Researcher: This site mixes aromatic and aliphatic side chains with histidines, a lysine and an exposed loop backbone. How does a binder cover the nonpolar parts while satisfying the polar ones? The target is a Bacillota protein containing the C-terminal domain of sporulation initiation factor Spo0A.

Target: MNHIYELPLALGIHATYKGYHFLVMALELTLEDDDRLLYVTKNLYPTVAHHYHTTIECVDRNLRTVVRNCWNSDQRNLLQNIASYPLKSCPTVTEFIDILHWHLRKKGF

Starting minibinder, 92 residues: SSHFSLRRLEEDLREALREYREGRIEYDEDALMFIFRAIKEAMEESPDEAELYVRALRRVIEFARVLGAEEVERRARADLEAGIRYAARLAQ

Predicted starting complex, target first:
Amino acid sequence: MNHIYELPLALGIHATYKGYHFLVMALELTLEDDDRLLYVTKNLYPTVAHHYHTTIECVDRNLRTVVRNCWNSDQRNLLQNIASYPLKSCPTVTEFIDILHWHLRKKGF
Amino acid sequence: SSHFSLRRLEEDLREALREYREGRIEYDEDALMFIFRAIKEAMEESPDEAELYVRALRRVIEFARVLGAEEVERRARADLEAGIRYAARLAQ
Repeated sequence: MNHIYELPLALGIHATYKGYHFLVMALELTLEDDDRLLYVTKNLYPTVAHHYHTTIECVDRNLRTVVRNCWNSDQRNLLQNIASYPLKSCPTVTEFIDILHWHLRKKGF
Repeated sequence: SSHFSLRRLEEDLREALREYREGRIEYDEDALMFIFRAIKEAMEESPDEAELYVRALRRVIEFARVLGAEEVERRARADLEAGIRYAARLAQ
């Protein structure tokens, strides 16, 4: 099972959403280089936007949408279970990517 | 990994169209054009899955007709014709 493609699906983020594809690429990039987590808006977003021939604003908007949809869904419980700390409100995109990144690191088999 | 891409895209498109017809989701031409391009990228990564590619393109065409997305339909039909010829070559 390839967790990088399946984890967003388990969180209710379907492949028909642009944000799914932006998220998968973002996770791939951070798994290649953890330092990208430090510079999400300054490094990660521009790289994703360039790949998909779109704008940083489009990447941000679509990522925010899938994060909020996950938070407002039955799959919030799964997100809270994989986070290492209590989530008191809808996470930012940076927090969401960080949560998923380190979960994938622990499951890297 | 790319087999998840084509199979998942085809399955999720089928479900999304069903939900759209039932009024449970919103979806538009811009999103469908994006997914169409994602299907093409996935095919390039998994050229041995030509039958899944053809099926995914048929789903795009069906959804495009429901949305009135004429440009997406036109492009997907062109790629479908090429995909069918390619799938036939692989079967030889």

Modeller: All structures and outcomes here are computed, not measured. On binder helix 1, R8 rests against target L9, L9 and D12 against target A15, and L13 and A16 against target T16. Binder D12 and Y27 hydrogen-bond to the backbone of A15 and T16, respectively. On helix 2, D30 forms a salt bridge with target K18, F34 sits among target K18, H21, F22 and Y52, I35 meets target T16, and E41 hydrogen-bonds to target H51. Each variant is compared with the parent, the best binder so far.

Researcher: Any predicted binding penalty from L to I at position 9 with Y to K at position 27?

Modeller: Yes, a large one. The parent's L9 touches target A15, and its loop residue Y27 both covers and hydrogen-bonds to target T16. The variant has no reliable placement. Losing the phenol ring may matter, but the mutations are not separated.

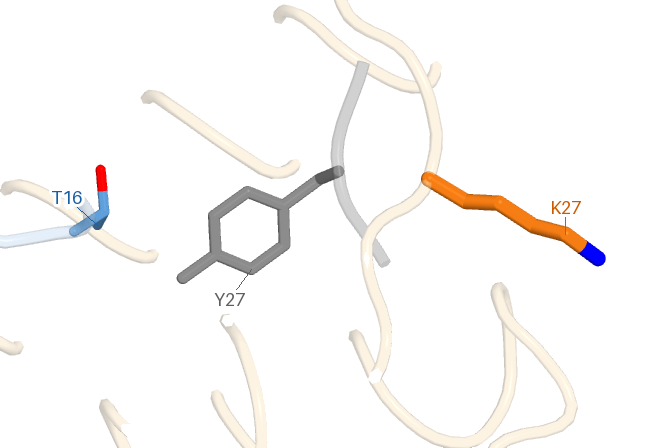
Y to K at position 27 near target T16, overlaid on the parent's pose, with the old side chain gray, the new one orange and the target blue. Throughout, dashed lines are the polar contacts of just the one model drawn; the text follows the consensus of the predictions, so the two can differ.

Researcher: Does A to K at position 31 strengthen predicted binding?

Modeller: No, it stays about the same, and the parent is kept. A31, on helix 2, has no steady target contact, and lysine only grazes target K18, apparently adding little.

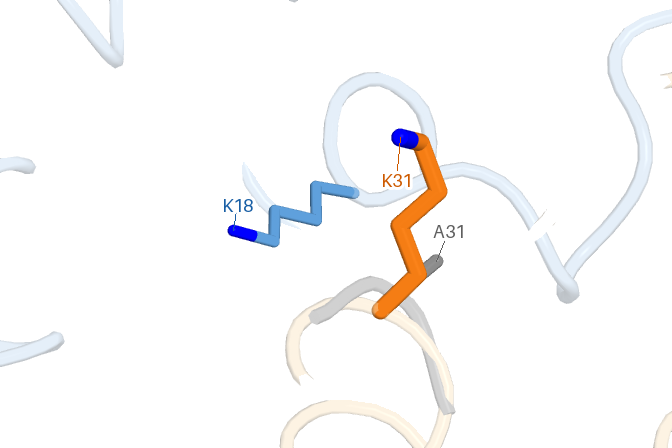
A to K at position 31, beside target K18.

Researcher: Is R to D at position 8 predicted to be beneficial, detrimental or neutral?

Modeller: Strongly detrimental. Arginine lies against target L9, whereas the aspartate variant finds no dependable pose. A short carboxylate is probably a poor replacement for arginine's long hydrocarbon stem beside a leucine.

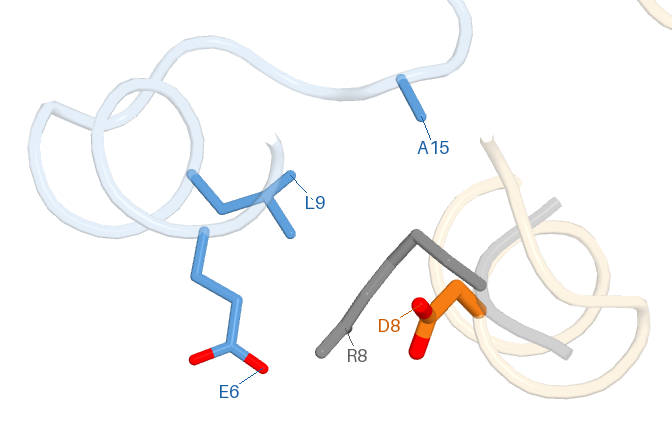
R to D at position 8, with target E6, L9 and A15.

Researcher: Would a variant with D to Y at position 30 and F to I at position 34 be preferred over the parent?

Modeller: No, the parent is predicted to bind far better, and the variant's placement is uncertain. It gives up both the charge that pairs with target K18 and the ring that reaches target K18, H21, F22 and Y52. Either loss could be responsible.

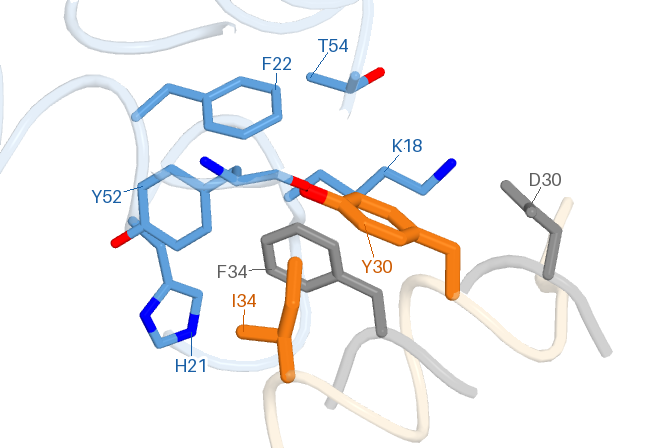
F to I at position 34 and D to Y at position 30, with target K18, H21, F22 and Y52.

Researcher: Gain, loss or no change from R to I at position 8 with F to V at position 34?

Modeller: A predicted loss. The parent's contacts with target L9 and the aromatic cluster give way to an unresolved pose. Valine may be too short to span that cluster, though isoleucine could contribute too.

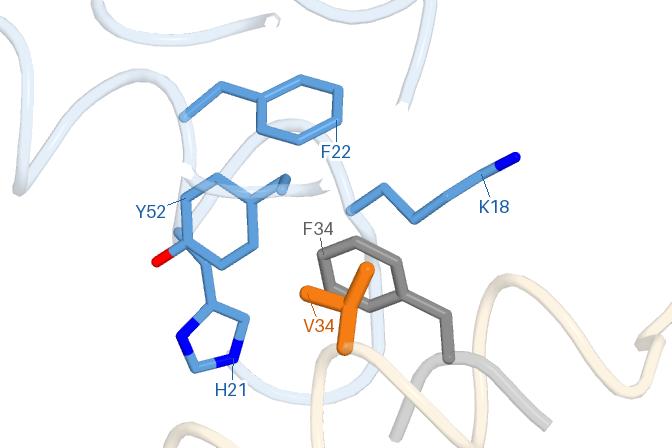
F to V at position 34, with target K18, H21, F22 and Y52.

Researcher: If we change L to F at position 9, Y to L at position 27 and I to V at position 35, do we lose affinity?

Modeller: Yes, predicted affinity falls sharply. The original residues cover target A15 and T16, and no trustworthy pose emerges without them. Leucine cannot supply tyrosine's side-chain hydrogen bond, which is one possible cause among several.

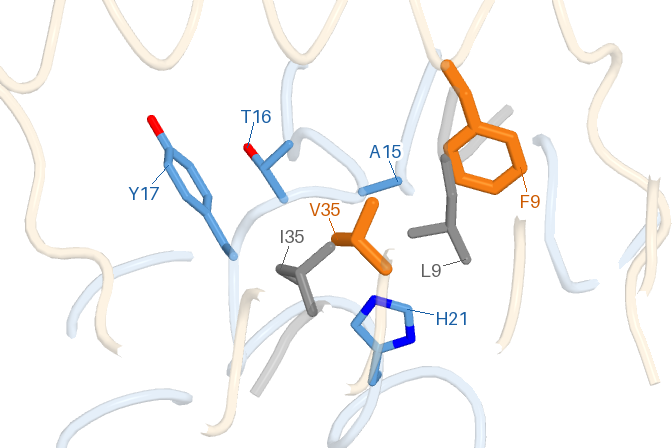
I to V at position 35 and L to F at position 9, with target A15, T16, Y17 and H21.

Researcher: Any binding penalty from L to G at position 9, L to A at position 13 and I to R at position 35?

Modeller: Yes, a penalty is predicted, with no clear docking arrangement. Side chains that met target A15 and T16 shrink, and a charge replaces the isoleucine beside T16. Together they plausibly erode the nonpolar seat for the target's loop.

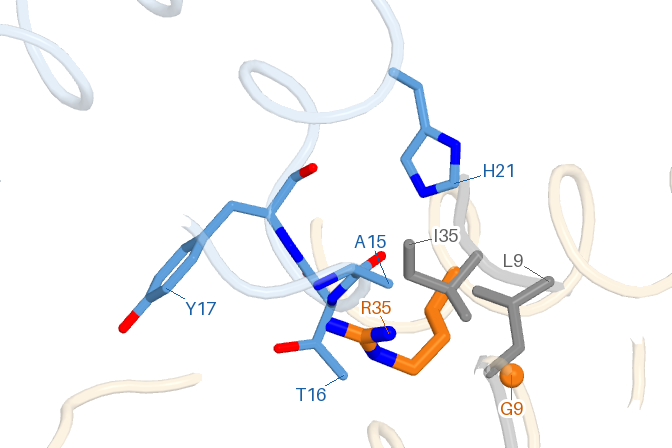
I to R at position 35 and L to G at position 9, overlaid on the parent's pose near target A15, T16, Y17 and H21.

Researcher: Does S to A at position 1 with F to Y at position 4 strengthen binding?

Modeller: No, modelled binding gets much weaker, and the pose becomes uncertain. Neither original residue, both in the binder's opening loop, touches the target steadily, so the contacts do not explain this.

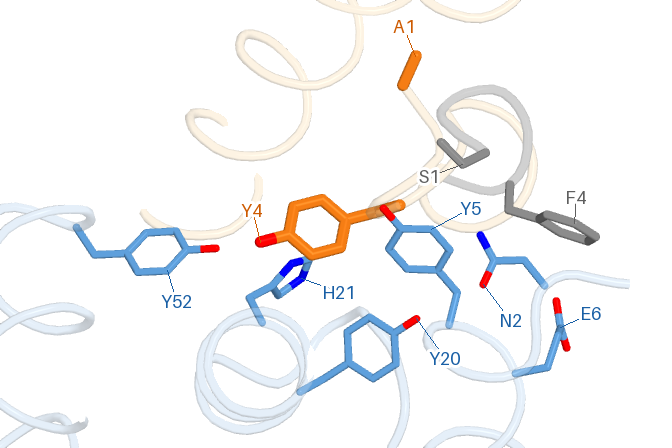
F to Y at position 4 and S to A at position 1, overlaid on the parent's pose near target N2, Y5, Y20 and H21.

Researcher: Choose one label for V to A at position 66: beneficial, detrimental or neutral.

Modeller: Beneficial in the prediction, and this variant becomes the parent. Position 66 is on helix 3, with no steady target contact before or after. The smaller side chain might adjust the binder's own packing, but the contacts offer no explanation.

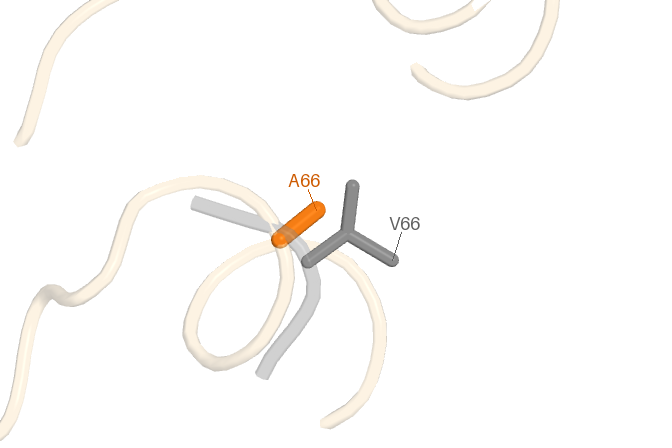
V to A at position 66, with no target residue close enough to draw.

Researcher: Would R to M at position 8, I to M at position 35 and E to Q at position 41 be preferred over the parent?

Modeller: No, the parent is expected to bind far better. Its residues meet target L9, T16 and H51, respectively, while the variant cannot be placed with confidence. Flexible methionines or the missing charge beside H51 could each play a part.

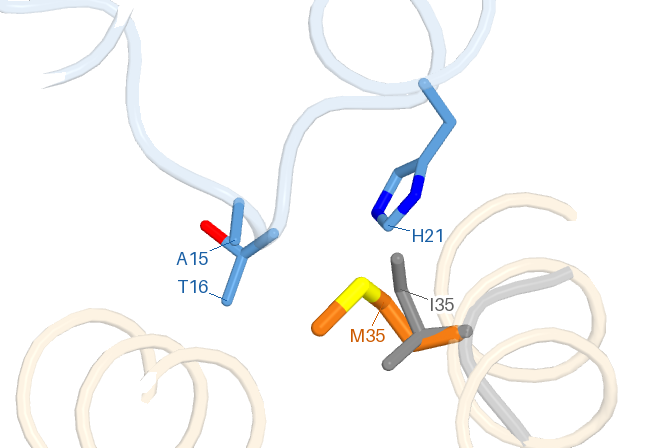
I to M at position 35, overlaid on the parent's pose near target A15, T16 and H21.

Researcher: Gain, loss or no change from F to Y at position 4 alone?

Modeller: A computed loss. Phenylalanine has no steady contact, while tyrosine settles against target Y20. The added hydroxyl may be costly to bury, so a new contact need not mean a better design.

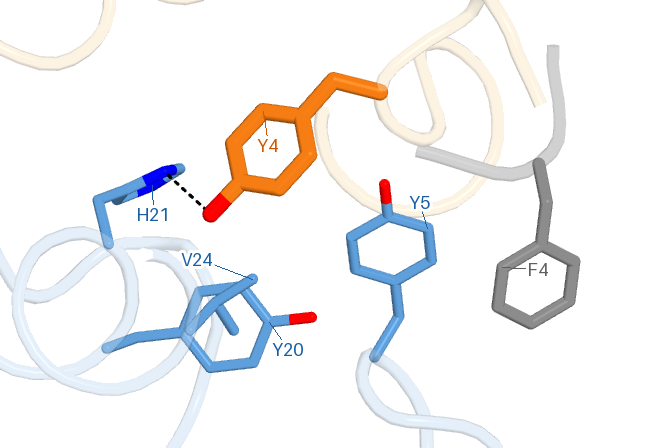
F to Y at position 4, with the parent overlaid on the new pose near target Y5, Y20, H21 and V24.

Researcher: If we change D to E at position 30, do we lose affinity?

Modeller: Yes, predicted affinity drops steeply. In this parent D30 only brushes target K18, and glutamate leaves the pose unresolved. The charge is unchanged, which suggests that side-chain length or local geometry matters here.

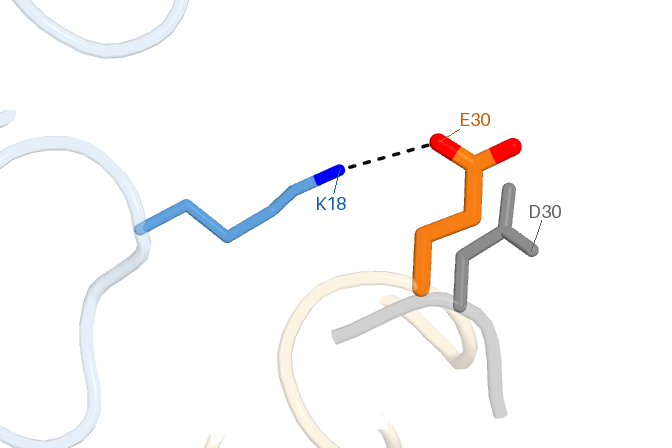
D to E at position 30, beside target K18.

Researcher: Any binding penalty from F to M at position 4 with A to V at position 38?

Modeller: None; predicted binding improves, and both mutations join the parent. Where F4 had no steady contact, M4 nestles against target Y5, Y20 and H21. On helix 2, V38 presses on target H21, which alanine scarcely reached. A flexible chain and a little extra bulk seem to suit these rings, though neither earns the credit alone.

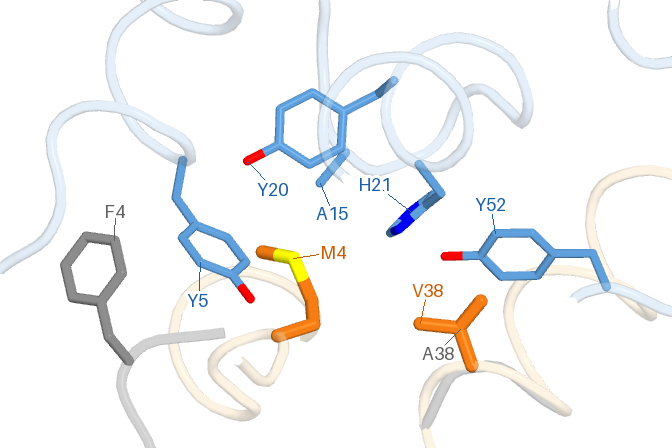
F to M at position 4 and A to V at position 38, with the parent overlaid on the new pose near target Y5, Y20 and H21.

Researcher: Do R to V at position 8, I to L at position 35 and R to F at position 37 strengthen binding?

Modeller: Yes, predicted binding strengthens, and all three are carried forward. V8 keeps the contact with target L9, and L35 keeps target T16 while adding H21. Position 37 has no steady contact either way, and binder S2 stops resting on target Y5. Better nonpolar coverage is a plausible reason, but no mutation is isolated.

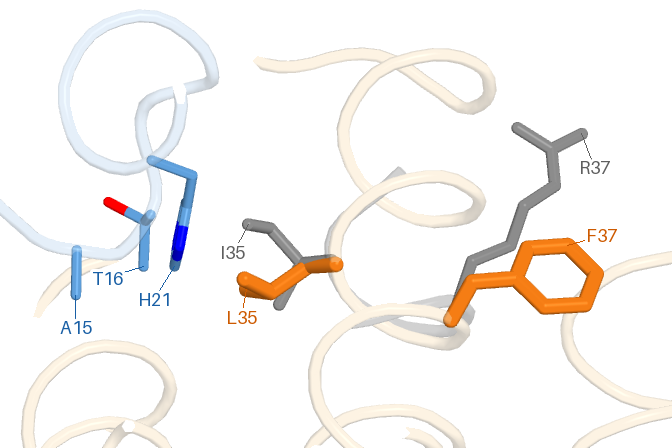
I to L at position 35 and R to F at position 37, with target A15, T16 and H21.

Researcher: Beneficial, detrimental or neutral: D to Q at position 12, F to M at position 34 and E to D at position 41?

Modeller: Predicted to be highly detrimental. Q12 preserves the hydrogen bond to target A15, and M34 meets the same residues as phenylalanine. However, D41 loses target H51, perhaps because it is shorter. Binder M4 also loses target H21 and V8 loses target L9, although A31 gains target K18. The damage may be spread across the interface.

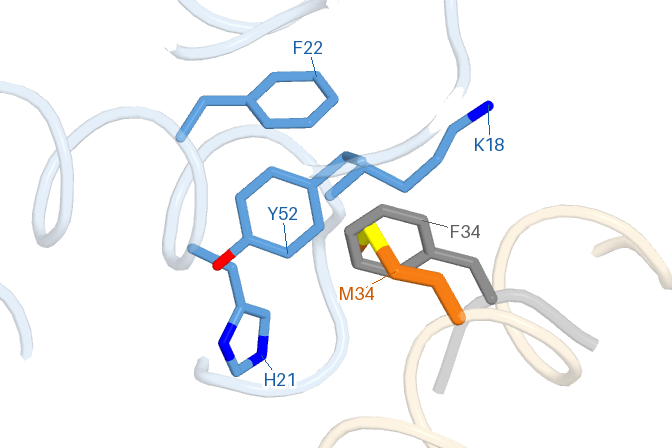
F to M at position 34, with target K18, H21, F22 and Y52.

Researcher: Would A to K at position 31 with A to R at position 78 be preferred over the parent?

Modeller: No, modelled binding is far better for the parent. A31 lightly touches target K18, and A78, on helix 4, has no steady contact. With both positive charges added, no reliable pose appears, leaving the cause unclear.

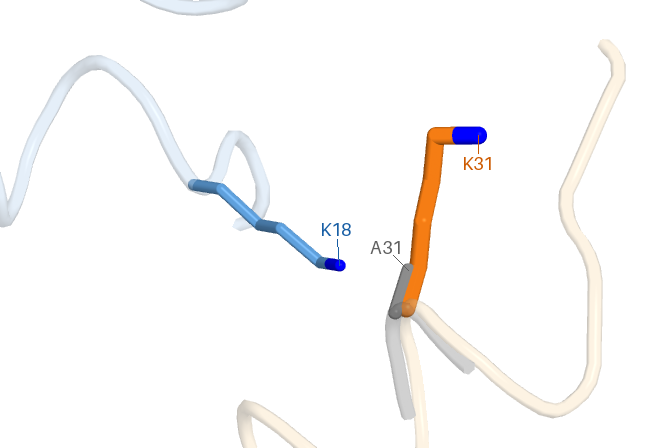
A to K at position 31 in the paired variant, beside target K18.

Researcher: Gain, loss or no change from A to K at position 31 alone, in this parent?

Modeller: A large predicted loss. Both side chains merely skim target K18, and binder H3 gains a backbone hydrogen bond to target Y5, so the contacts explain little. The same mutation is neutral in the starting design, so any repulsion from K18 would have to depend on the rest of the binder.

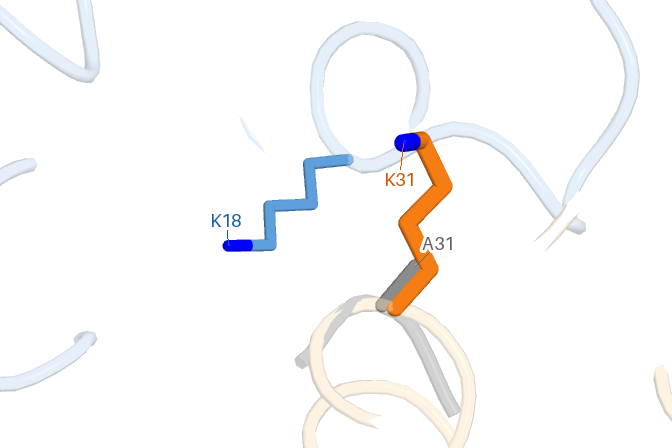
A to K at position 31 alone, beside target K18.

Researcher: If we change V to K at position 8, do we lose affinity?

Modeller: Yes, computed affinity falls greatly. Lysine hardly reaches target L9, where valine sat firmly. Binder D12 loses its hydrogen bond and packing with target A15, and M4 loses target H21, while Y27 gains target Y17. The interface appears to shift. Arginine does lie against L9 in earlier parents, so positive charge alone is an incomplete explanation.

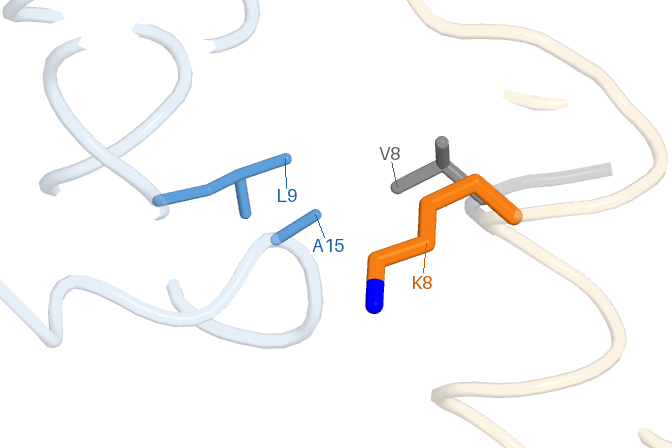
V to K at position 8, with target L9 and A15.

Researcher: Any binding penalty from F to V at position 36?

Modeller: None is predicted, and no bonus either, so the parent stays. Neither residue at this helix 2 position contacts the target steadily. Binder L9 gains target A15 and F37 gains target Y52 and H53, while M4 loses target Y5 and A16 loses target T16. These shifts may cancel.

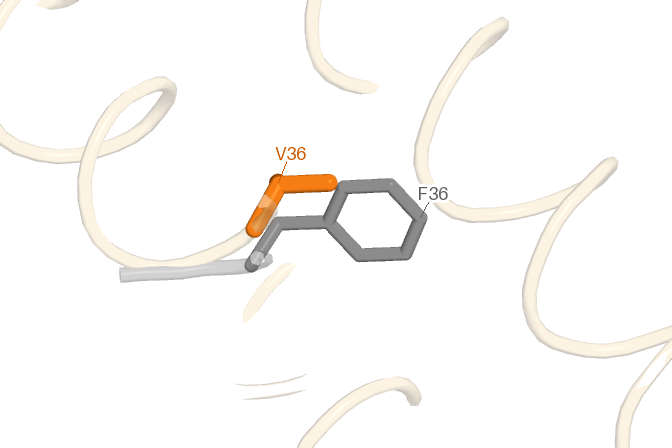
F to V at position 36, with no target residue close enough to draw.

Researcher: Which design is best overall?

Modeller: The one carrying M4, V8, L35, F37, V38 and A66. It is predicted to bind far better than the start, with a confidently modelled interface.

Final sequence: SSHMSLRVLEEDLREALREYREGRIEYDEDALMFLFFVIKEAMEESPDEAELYVRALRRVIEFARALGAEEVERRARADLEAGIRYAARLAQ

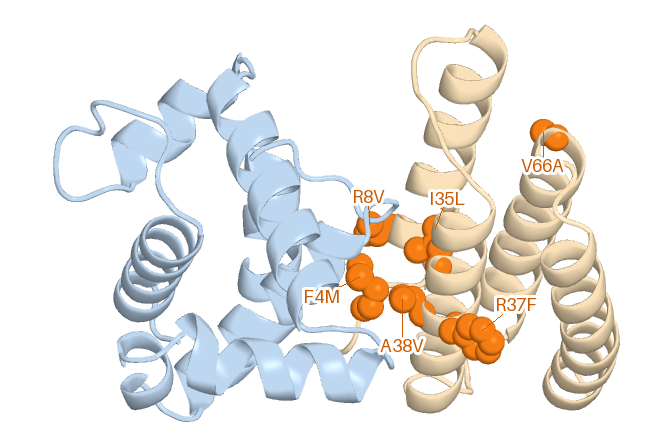
The final complex, with the target pale blue, the binder pale orange and side chains that differ from the start as orange spheres.

Researcher: What does this target want from a binder?

Modeller: The predictions favor fitted nonpolar side chains: flexible M4 against target Y5, Y20 and H21, compact V8 against target L9, aromatic F34 among target K18, H21, F22 and Y52, and L35 and V38 on target H21. Binder L13, A16 and L35 cradle target T16.

Around that packing, they favor keeping the binder's polar partners: D12 and Y27 for the backbone of target A15 and T16, short acidic D30 for target K18, and longer E41 for target H51. Several of these preferences rest only on contacts or combined mutations.

They disfavor aspartate or lysine at binder position 8, tyrosine at 4, glutamate at 30 and, in the final design, lysine at 31. Every variant replacing Y27 or F34 also fares worse, though always alongside other mutations.